# Designing a minibinder against the molybdopterin synthase sulfur carrier subunit

Our target is the molybdopterin synthase sulfur carrier subunit.

Target sequence: MFVNKNIVSSDGCLESERTTGEVSVKLFAGVAELAGVKELRVSVKHFTVSEVRYALGTQLPKVASLLSRSAIAVDGRYATDDEVLCSDSEIAVIPPVSGG

Starting binder: SNFNFSDEEIFNIQIKIMMIVATGSPKGLEEVKEFLRKQSPETRERIFKVMERFFGGDEDFKRFKKLYEEVIQ

Folding the sequences together gives this model.
Amino acid sequence: MFVNKNIVSSDGCLESERTTGEVSVKLFAGVAELAGVKELRVSVKHFTVSEVRYALGTQLPKVASLLSRSAIAVDGRYATDDEVLCSDSEIAVIPPVSGG
Amino acid sequence: SNFNFSDEEIFNIQIKIMMIVATGSPKGLEEVKEFLRKQSPETRERIFKVMERFFGGDEDFKRFKKLYEEVIQ
């Protein structure tokens, strides 16, 4: 339920590395408010967190500054920008807490 | 037991809960309630406070708050 270690699917993301594709991204709190949407599909050239962040900022320029300070979560866990995604990865953008 | 989740674990737990709450399926919401019922009051409060800090302005946080109140009654 709350834990799904990706180590058991050693090559379950091969298709996500090859070509352009789309991922679904949920936006929360102030990011969703600025964007005016709570979820969108994002076209990416590579399935990485950094590419998702870049594509989001391009597609939604109004949130680009907040997005650069926001955490990205993959499958319910905090992710680094270097992480590889699958096309069906659950991606969330969580802005920083106010005042910090 | 759950007596001492790390801050990173609490952060990941609250993200998972908010994604389930945002989806809003009855089955998912019940799973969140059952998970919370198994936690100590202290752990529940830690989760609630982190969720409030990160998601307190989110529309779906109201659904979580109602669910949480049902658990701690």
């Amino acid at each position: 339920m709350f834990v799904n270690k990706n180590i058991v699917s050693s090559d379950g993301c091969l298709e996500s590395e090859r070509t352009t594709g789309e991922v679904s991204v949920k936006l929360f709190a102030g990011v969703a408010e600025l964007a005016g949407v709570k979820e969108l599909r994002v076209s990416v050239k590579h399935f990485t967190v950094s590419e998702v962040r870049y594509a989001l900022g391009t597609q939604l320029p109004k949130v680009a500054s907040l997005l650069s300070r926001s955490a990205i979560a993959v499958d319910g866990r905090y992710a680094t920008d270097d992480e590889v995604l699958c096309s069906d990865s659950e991606i969330a953008v969580i802005p920083p807490v106010s005042g910090g | 037991s759950n007596f001492n989740f790390s801050d990173e674990e609490i952060f990941n737990i609250q993200i998972k809960i908010m994604m389930i709450v945002a989806t809003g399926s009855p089955k998912g919401l019940e799973e969140v309630k059952e998970f919370l019922r198994k936690q100590s009051p202290e752990t529940r409060e830690r989760i609630f406070k982190v969720m409030e800090r990160f998601f307190g302005g989110d529309e779906d946080f109201k659904r979580f708050k109602k669910l949480y109140e049902e658990v701690i009654q």

However plausible they seem, all the structures and binding outcomes here are computed, not measured.

## 1. K16R and F54H

Relative to the starting design, K16R with F54H is predicted to bind better. On binder helix 1, R16 lies against target F2 and G76, as lysine did. On helix 3, H54 keeps target V97 but loses I94 in this model, while binder M19 gains target K26. We cannot divide the credit, so both substitutions go forward in our best design so far, the incumbent.

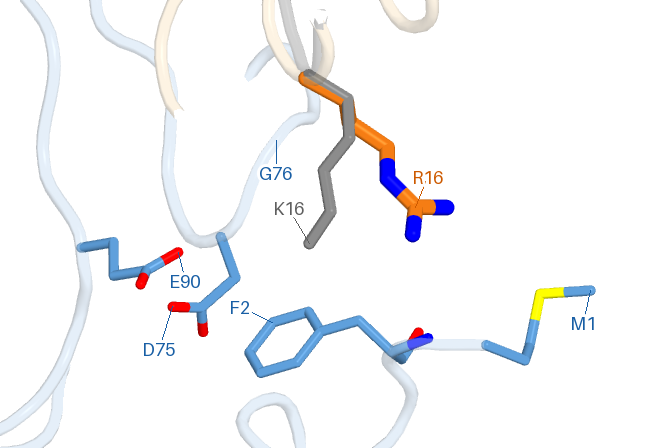
K16R near target F2 and G76, with the old side chain gray, the new one orange and target residues blue. Only one of the repeated predictions is pictured each time, with dashes for its possible hydrogen bonds; the description keeps to bonds found in a majority of the models.

## 2. A22V and E59L

Under A22V and E59L, predicted affinity drops sharply. Binder A22 sits against target K26 and F28, while E59, on helix 4, only grazes target K38. The variant cannot be placed reliably, so crowding by the branched valine is just a guess. We keep the incumbent.

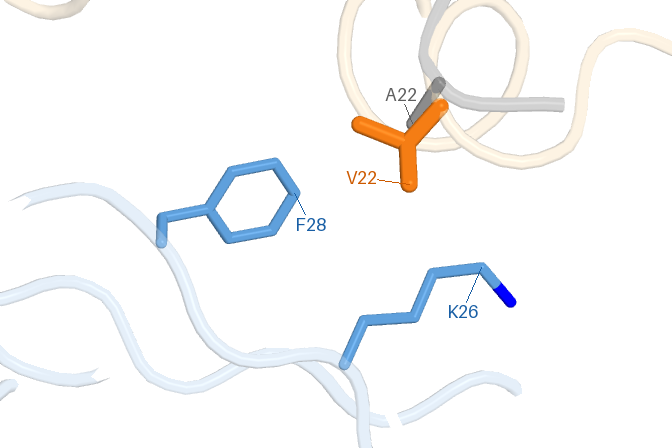
A22V beside target K26 and F28.

## 3. E8M, Q14S, V50S and F55L

Together, E8M, Q14S, V50S and F55L strengthen modelled binding. On helix 3, the smaller L55 keeps target F28 but releases I94. Binder M18 now reaches that isoleucine, and binder I15 gains target R77, which suggests repacking. Binder M8 just brushes target Y78, and positions 14 and 50 make no lasting contact before or after. No substitution is isolated, and all four enter the incumbent.

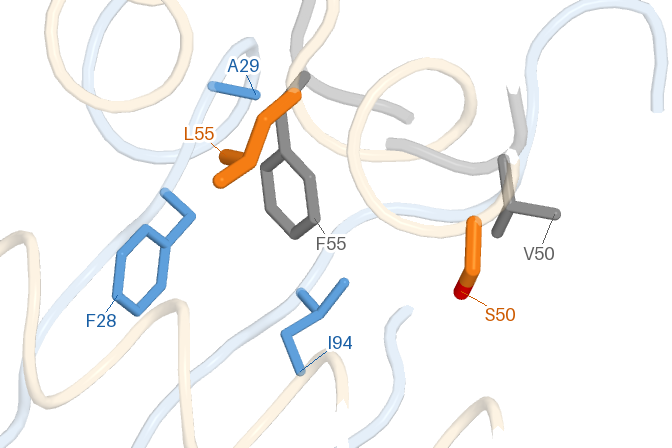
F55L and V50S, with target F28, A29 and I94.

## 4. D60Y

Once D60Y is introduced, the predicted interaction stays about the same. On helix 4, a salt bridge to target K38 gives way to tyrosine packing against that lysine. Lysine offers both a charge and a hydrocarbon stem, so one contact may compensate for the other. The incumbent keeps D60.

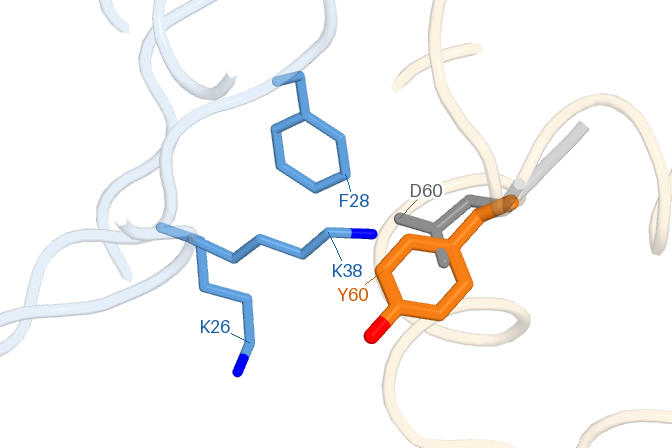
D60Y with target K26, F28 and K38.

## 5. F11I, M18V, A22T and F35R

Relative to the incumbent, the variant with F11I, M18V, A22T and F35R is expected to bind far worse. Beforehand, binder F11 meets target Y78, M18 meets target F28 and I94, and A22 meets F28; binder F35 has no steady partner. Afterward, we have no trustworthy pose. Three beta-branched residues could strain helix 1 and its packing, but we cannot single one out. We carry none forward.

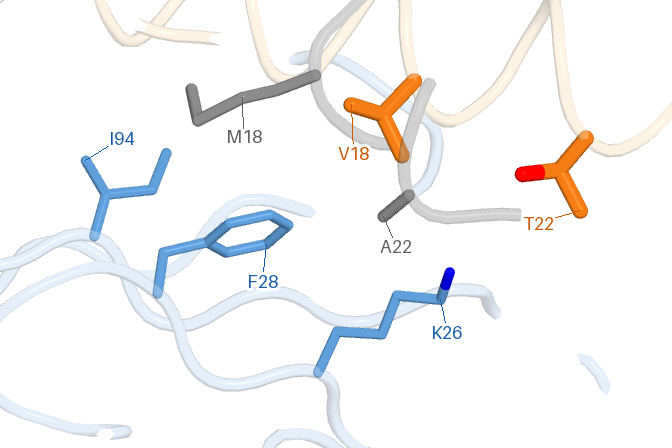
M18V and A22T near target K26, F28 and I94.

## 6. N12P, F35L, L55F and D58V

Under N12P, F35L, L55F and D58V, computed affinity falls steeply. In the incumbent, binder N12 and loop residue D58 hydrogen-bond to the target backbone at Y78 and A29, respectively. Proline and valine side chains cannot do that, and proline may also distort helix 1. With no dependable pose, this remains inference. The incumbent stands.

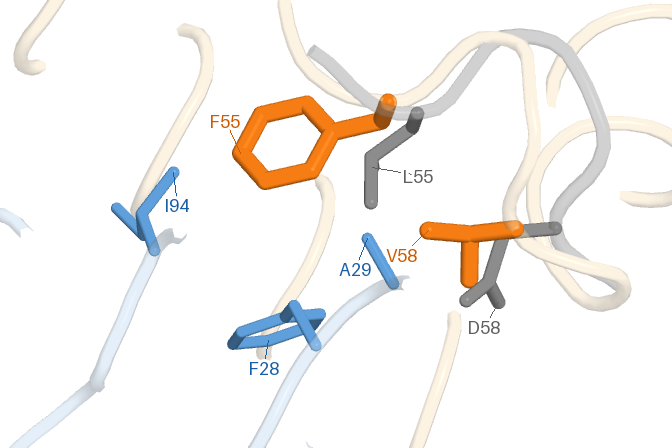
D58V and L55F near target F28, A29 and I94.

## 7. M19H

M19H in the binder greatly weakens predicted binding. From helix 1, methionine stretches across target strand residues K26, F28, E90 and A92. Histidine keeps the charged neighbors but loses nonpolar F28 and A92. A rigid, polar ring seems poorly suited to this patch, and we retain M19.

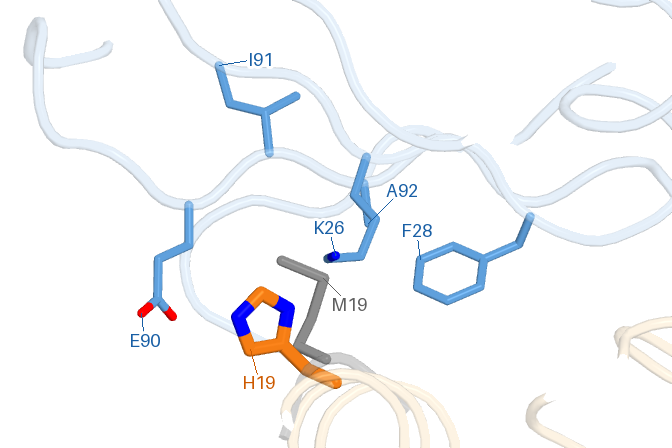
M19H among target K26, F28, E90 and A92.

## 8. F11H

Once F11H is introduced, the modelled interaction weakens markedly. Binder F11 rests on target Y78, whereas histidine finds no stable contact. Other contacts shift too: binder M19 trades target F28 for I91, I15 loses target R77, and H54 loses target I94, although R16 gains a hydrogen bond to the target's D75 backbone. The phenyl ring may help seat the whole helix, and it stays.

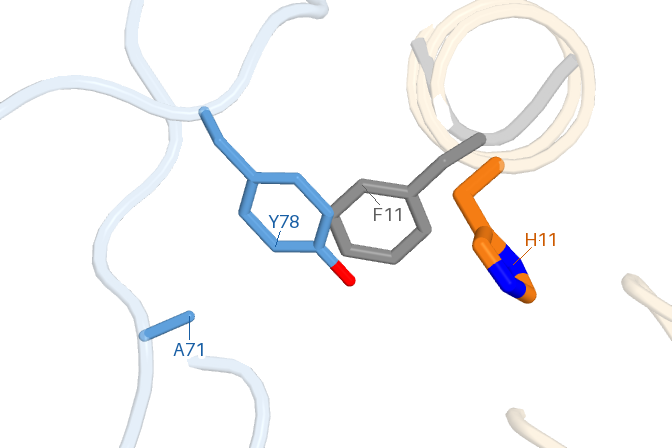
F11H beside target A71 and Y78.

## 9. S14Q, R16K, H54F and L55F

Relative to the incumbent, the variant with S14Q, R16K, H54F and L55F is predicted to bind worse. All four restore starting residues. Binder F55 regains target I94, but M18 loses it, and binder I15 loses target R77 and Y78. The other substituted positions show no change in contacts. Perhaps the paired phenylalanines on helix 3 hinder helix 1's packing. We set this combination aside.

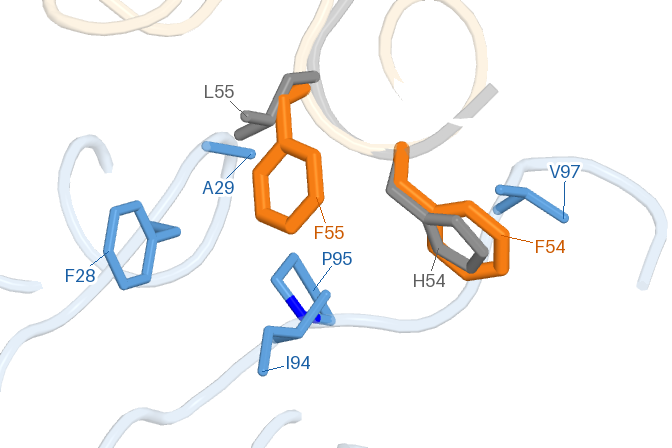
H54F and L55F with target F28, I94 and V97.

## 10. R16K

Under R16K alone, predicted affinity goes up. Either side chain lies against target G76, and binder D58 actually loses its hydrogen bond to target A29, so the contacts do not explain the gain. Looking back, we might suspect that F54H drove the improvement in variant 1, although the background differs. K16 joins the incumbent.

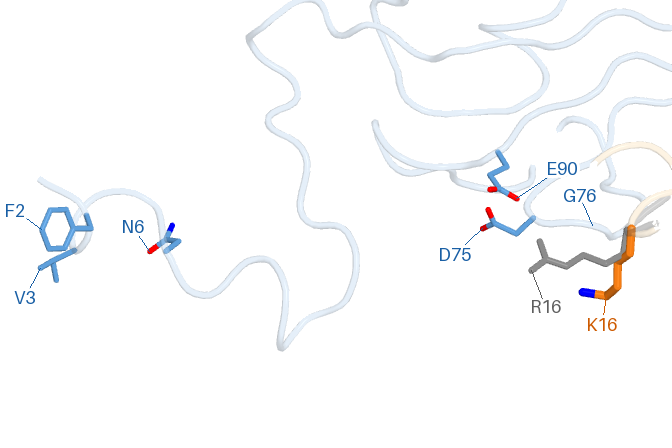
R16K near target F2, D75 and G76.

## 11. M19L

M19L in the binder substantially weakens computed binding. Leucine holds target F28 and E90 but gives up K26 and A92, while binder F11 gains target I94. Hydrophobicity alone is apparently insufficient: both leucine and histidine seem to lack methionine's flexible reach. We keep M19.

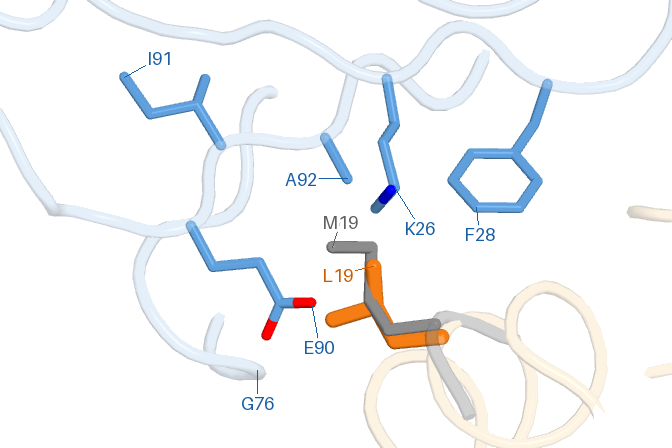
M19L among target K26, F28, E90 and A92.

## 12. T23K and D60Y

Once T23K and D60Y are introduced, the predicted interaction weakens. On helix 1, T23 only skims target K26, whereas K23 forms a salt bridge with target E90. This time Y60 has no steady partner. Target K38 loses its bridges to binder D58 and D60 and pairs with E59 instead, while D58 regains the target's A29 backbone. New salt bridges, then, need not add up to a better design. The incumbent is unchanged.

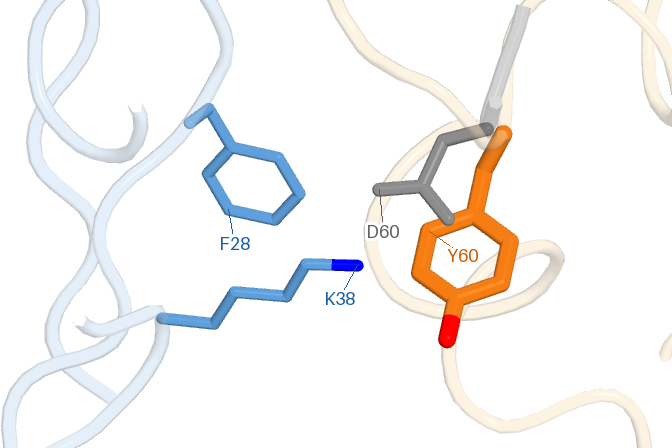
D60Y beside target F28 and K38.

## 13. N12Y and D58E

Relative to the incumbent, N12Y with D58E is expected to bind much worse. Binder N12 fits against target R77 and bonds to the Y78 backbone, while binder D58 pairs with target K38. Glutamate preserves the charge, so the bulky tyrosine is the likelier cause, but no reliable pose confirms that. We adopt neither.

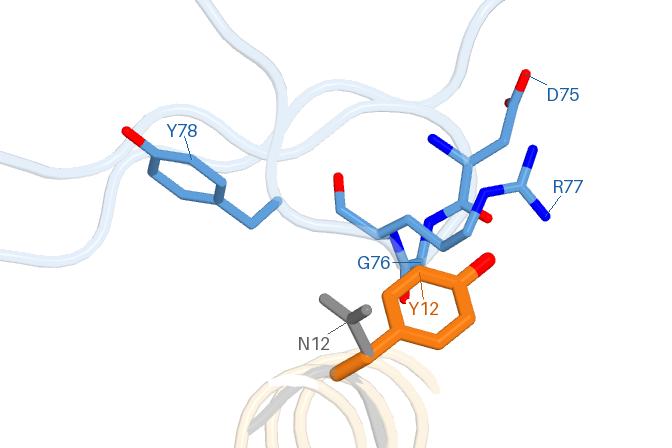
N12Y near target R77 and Y78, with the variant laid onto the earlier design's pose.

## 14. K16S, M19Y, R53E and D60Q

Under K16S, M19Y, R53E and D60Q, expected affinity plunges. These substitutions shorten the side chain facing target G76, replace the far-reaching methionine with a ring, reverse a charge beside target V97 and neutralize a partner of target K38. Any of them could matter, and the new arrangement is uncertain. We stay with the incumbent.

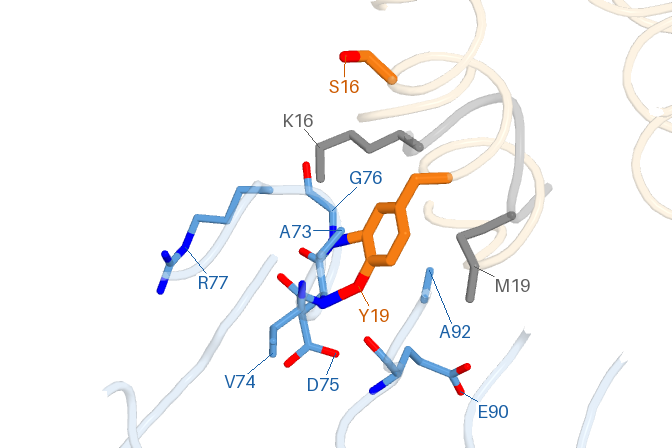
M19Y and K16S near target G76, E90 and A92.

## 15. F11M

F11M in the binder severely weakens modelled binding. Phenylalanine touches target A71 and Y78, and methionine keeps only Y78. Taken with F11H, this suggests that the site prefers a side chain that is both aromatic and nonpolar. F11 remains.

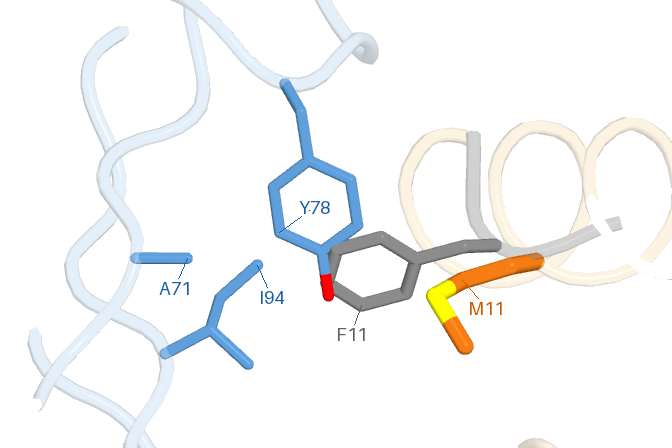
F11M with target A71, Y78 and I94.

## 16. M8I, I15N, M18Y and H54L

Once M8I, I15N, M18Y and H54L are introduced, the computed interaction becomes far weaker. Binder I15 normally nestles among target A73, G76, R77, Y78 and I94, where burying a polar asparagine could be costly. But binder M8 also meets target Y78, and M18 and H54 both meet target I94. Without a credible pose the cause stays open, and we discard the set.

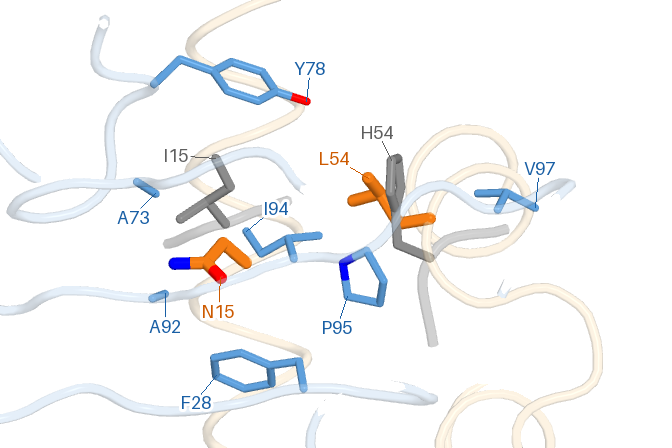
I15N and H54L with target A73, Y78, I94 and V97.

## 17. L55F

Relative to the incumbent, L55F is predicted to bind about the same. Phenylalanine keeps target F28 and adds I94, but binder M18 and H54 lose that isoleucine, and I15 loses target Y78. The gains and losses may simply cancel. We keep L55.

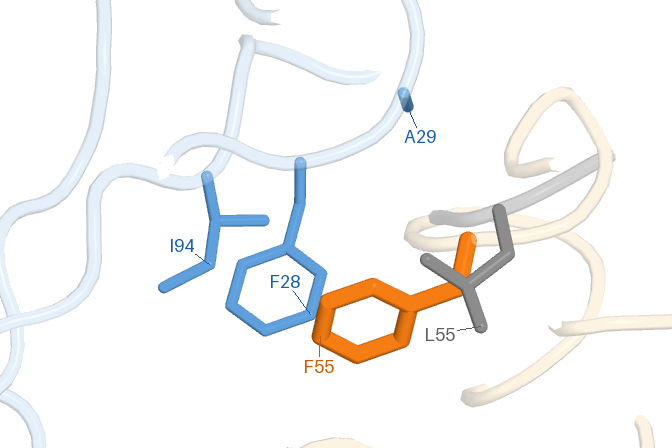
L55F near target F28, A29 and I94.

## 18. N12D

Under N12D, predicted affinity falls a long way. Aspartate still lies against target R77 and still registers a hydrogen bond to the Y78 backbone, so the contacts offer no explanation. Partly burying a charge, or losing the amide's hydrogen-bond donor, might be responsible. We retain N12.

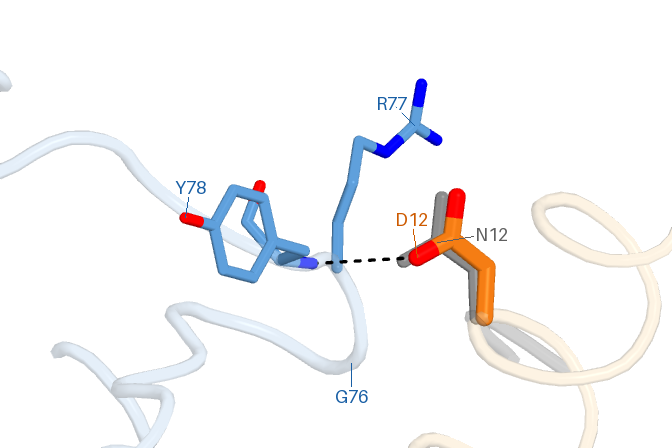
N12D beside target G76, R77 and Y78.

## The final design and what this target wants

Our best design is variant 10, predicted to bind far better than the start, with a confidently modelled interface. It carries E8M, Q14S, V50S, F54H and F55L, with position 16 back to lysine.

Final binder: SNFNFSDMEIFNISIKIMMIVATGSPKGLEEVKEFLRKQSPETRERIFKSMERHLGGDEDFKRFKKLYEEVIQ

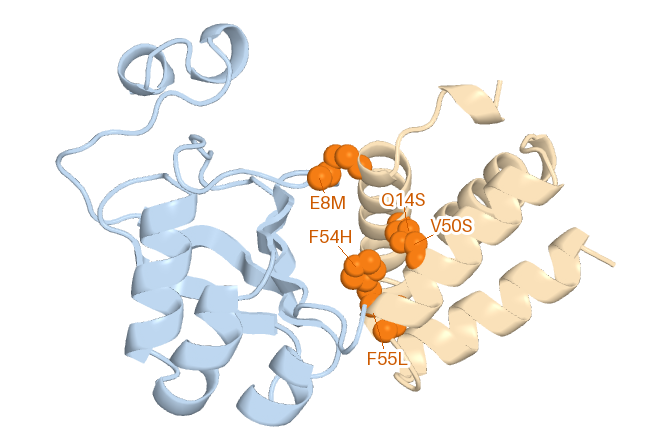
The final complex, with the target pale blue, the binder pale orange and side chains that differ from the start as orange spheres.

So what do the predictions favor? Binder helix 1 carries most of the interface, and single substitutions give the clearest lessons there. They favor a nonpolar aromatic ring at 11 against target A71 and Y78, a neutral amide at 12 for the Y78 backbone, and flexible methionine at 19 across target K26, F28, E90 and A92. Nonpolar I15 and M18 and small A22 complete this binder face, though they change only in combinations.

On helix 3, the favored design places H54 against target I94 and V97, and either leucine or phenylalanine at 55 against target F28. Acidic binder residues 58 and 60 pair with target K38, although tyrosine at 60 is tolerated on its own.

The predictions argue against histidine or methionine at binder position 11, aspartate at 12, and histidine or leucine at 19. At these positions, even a conservative-looking substitution carries a large predicted cost.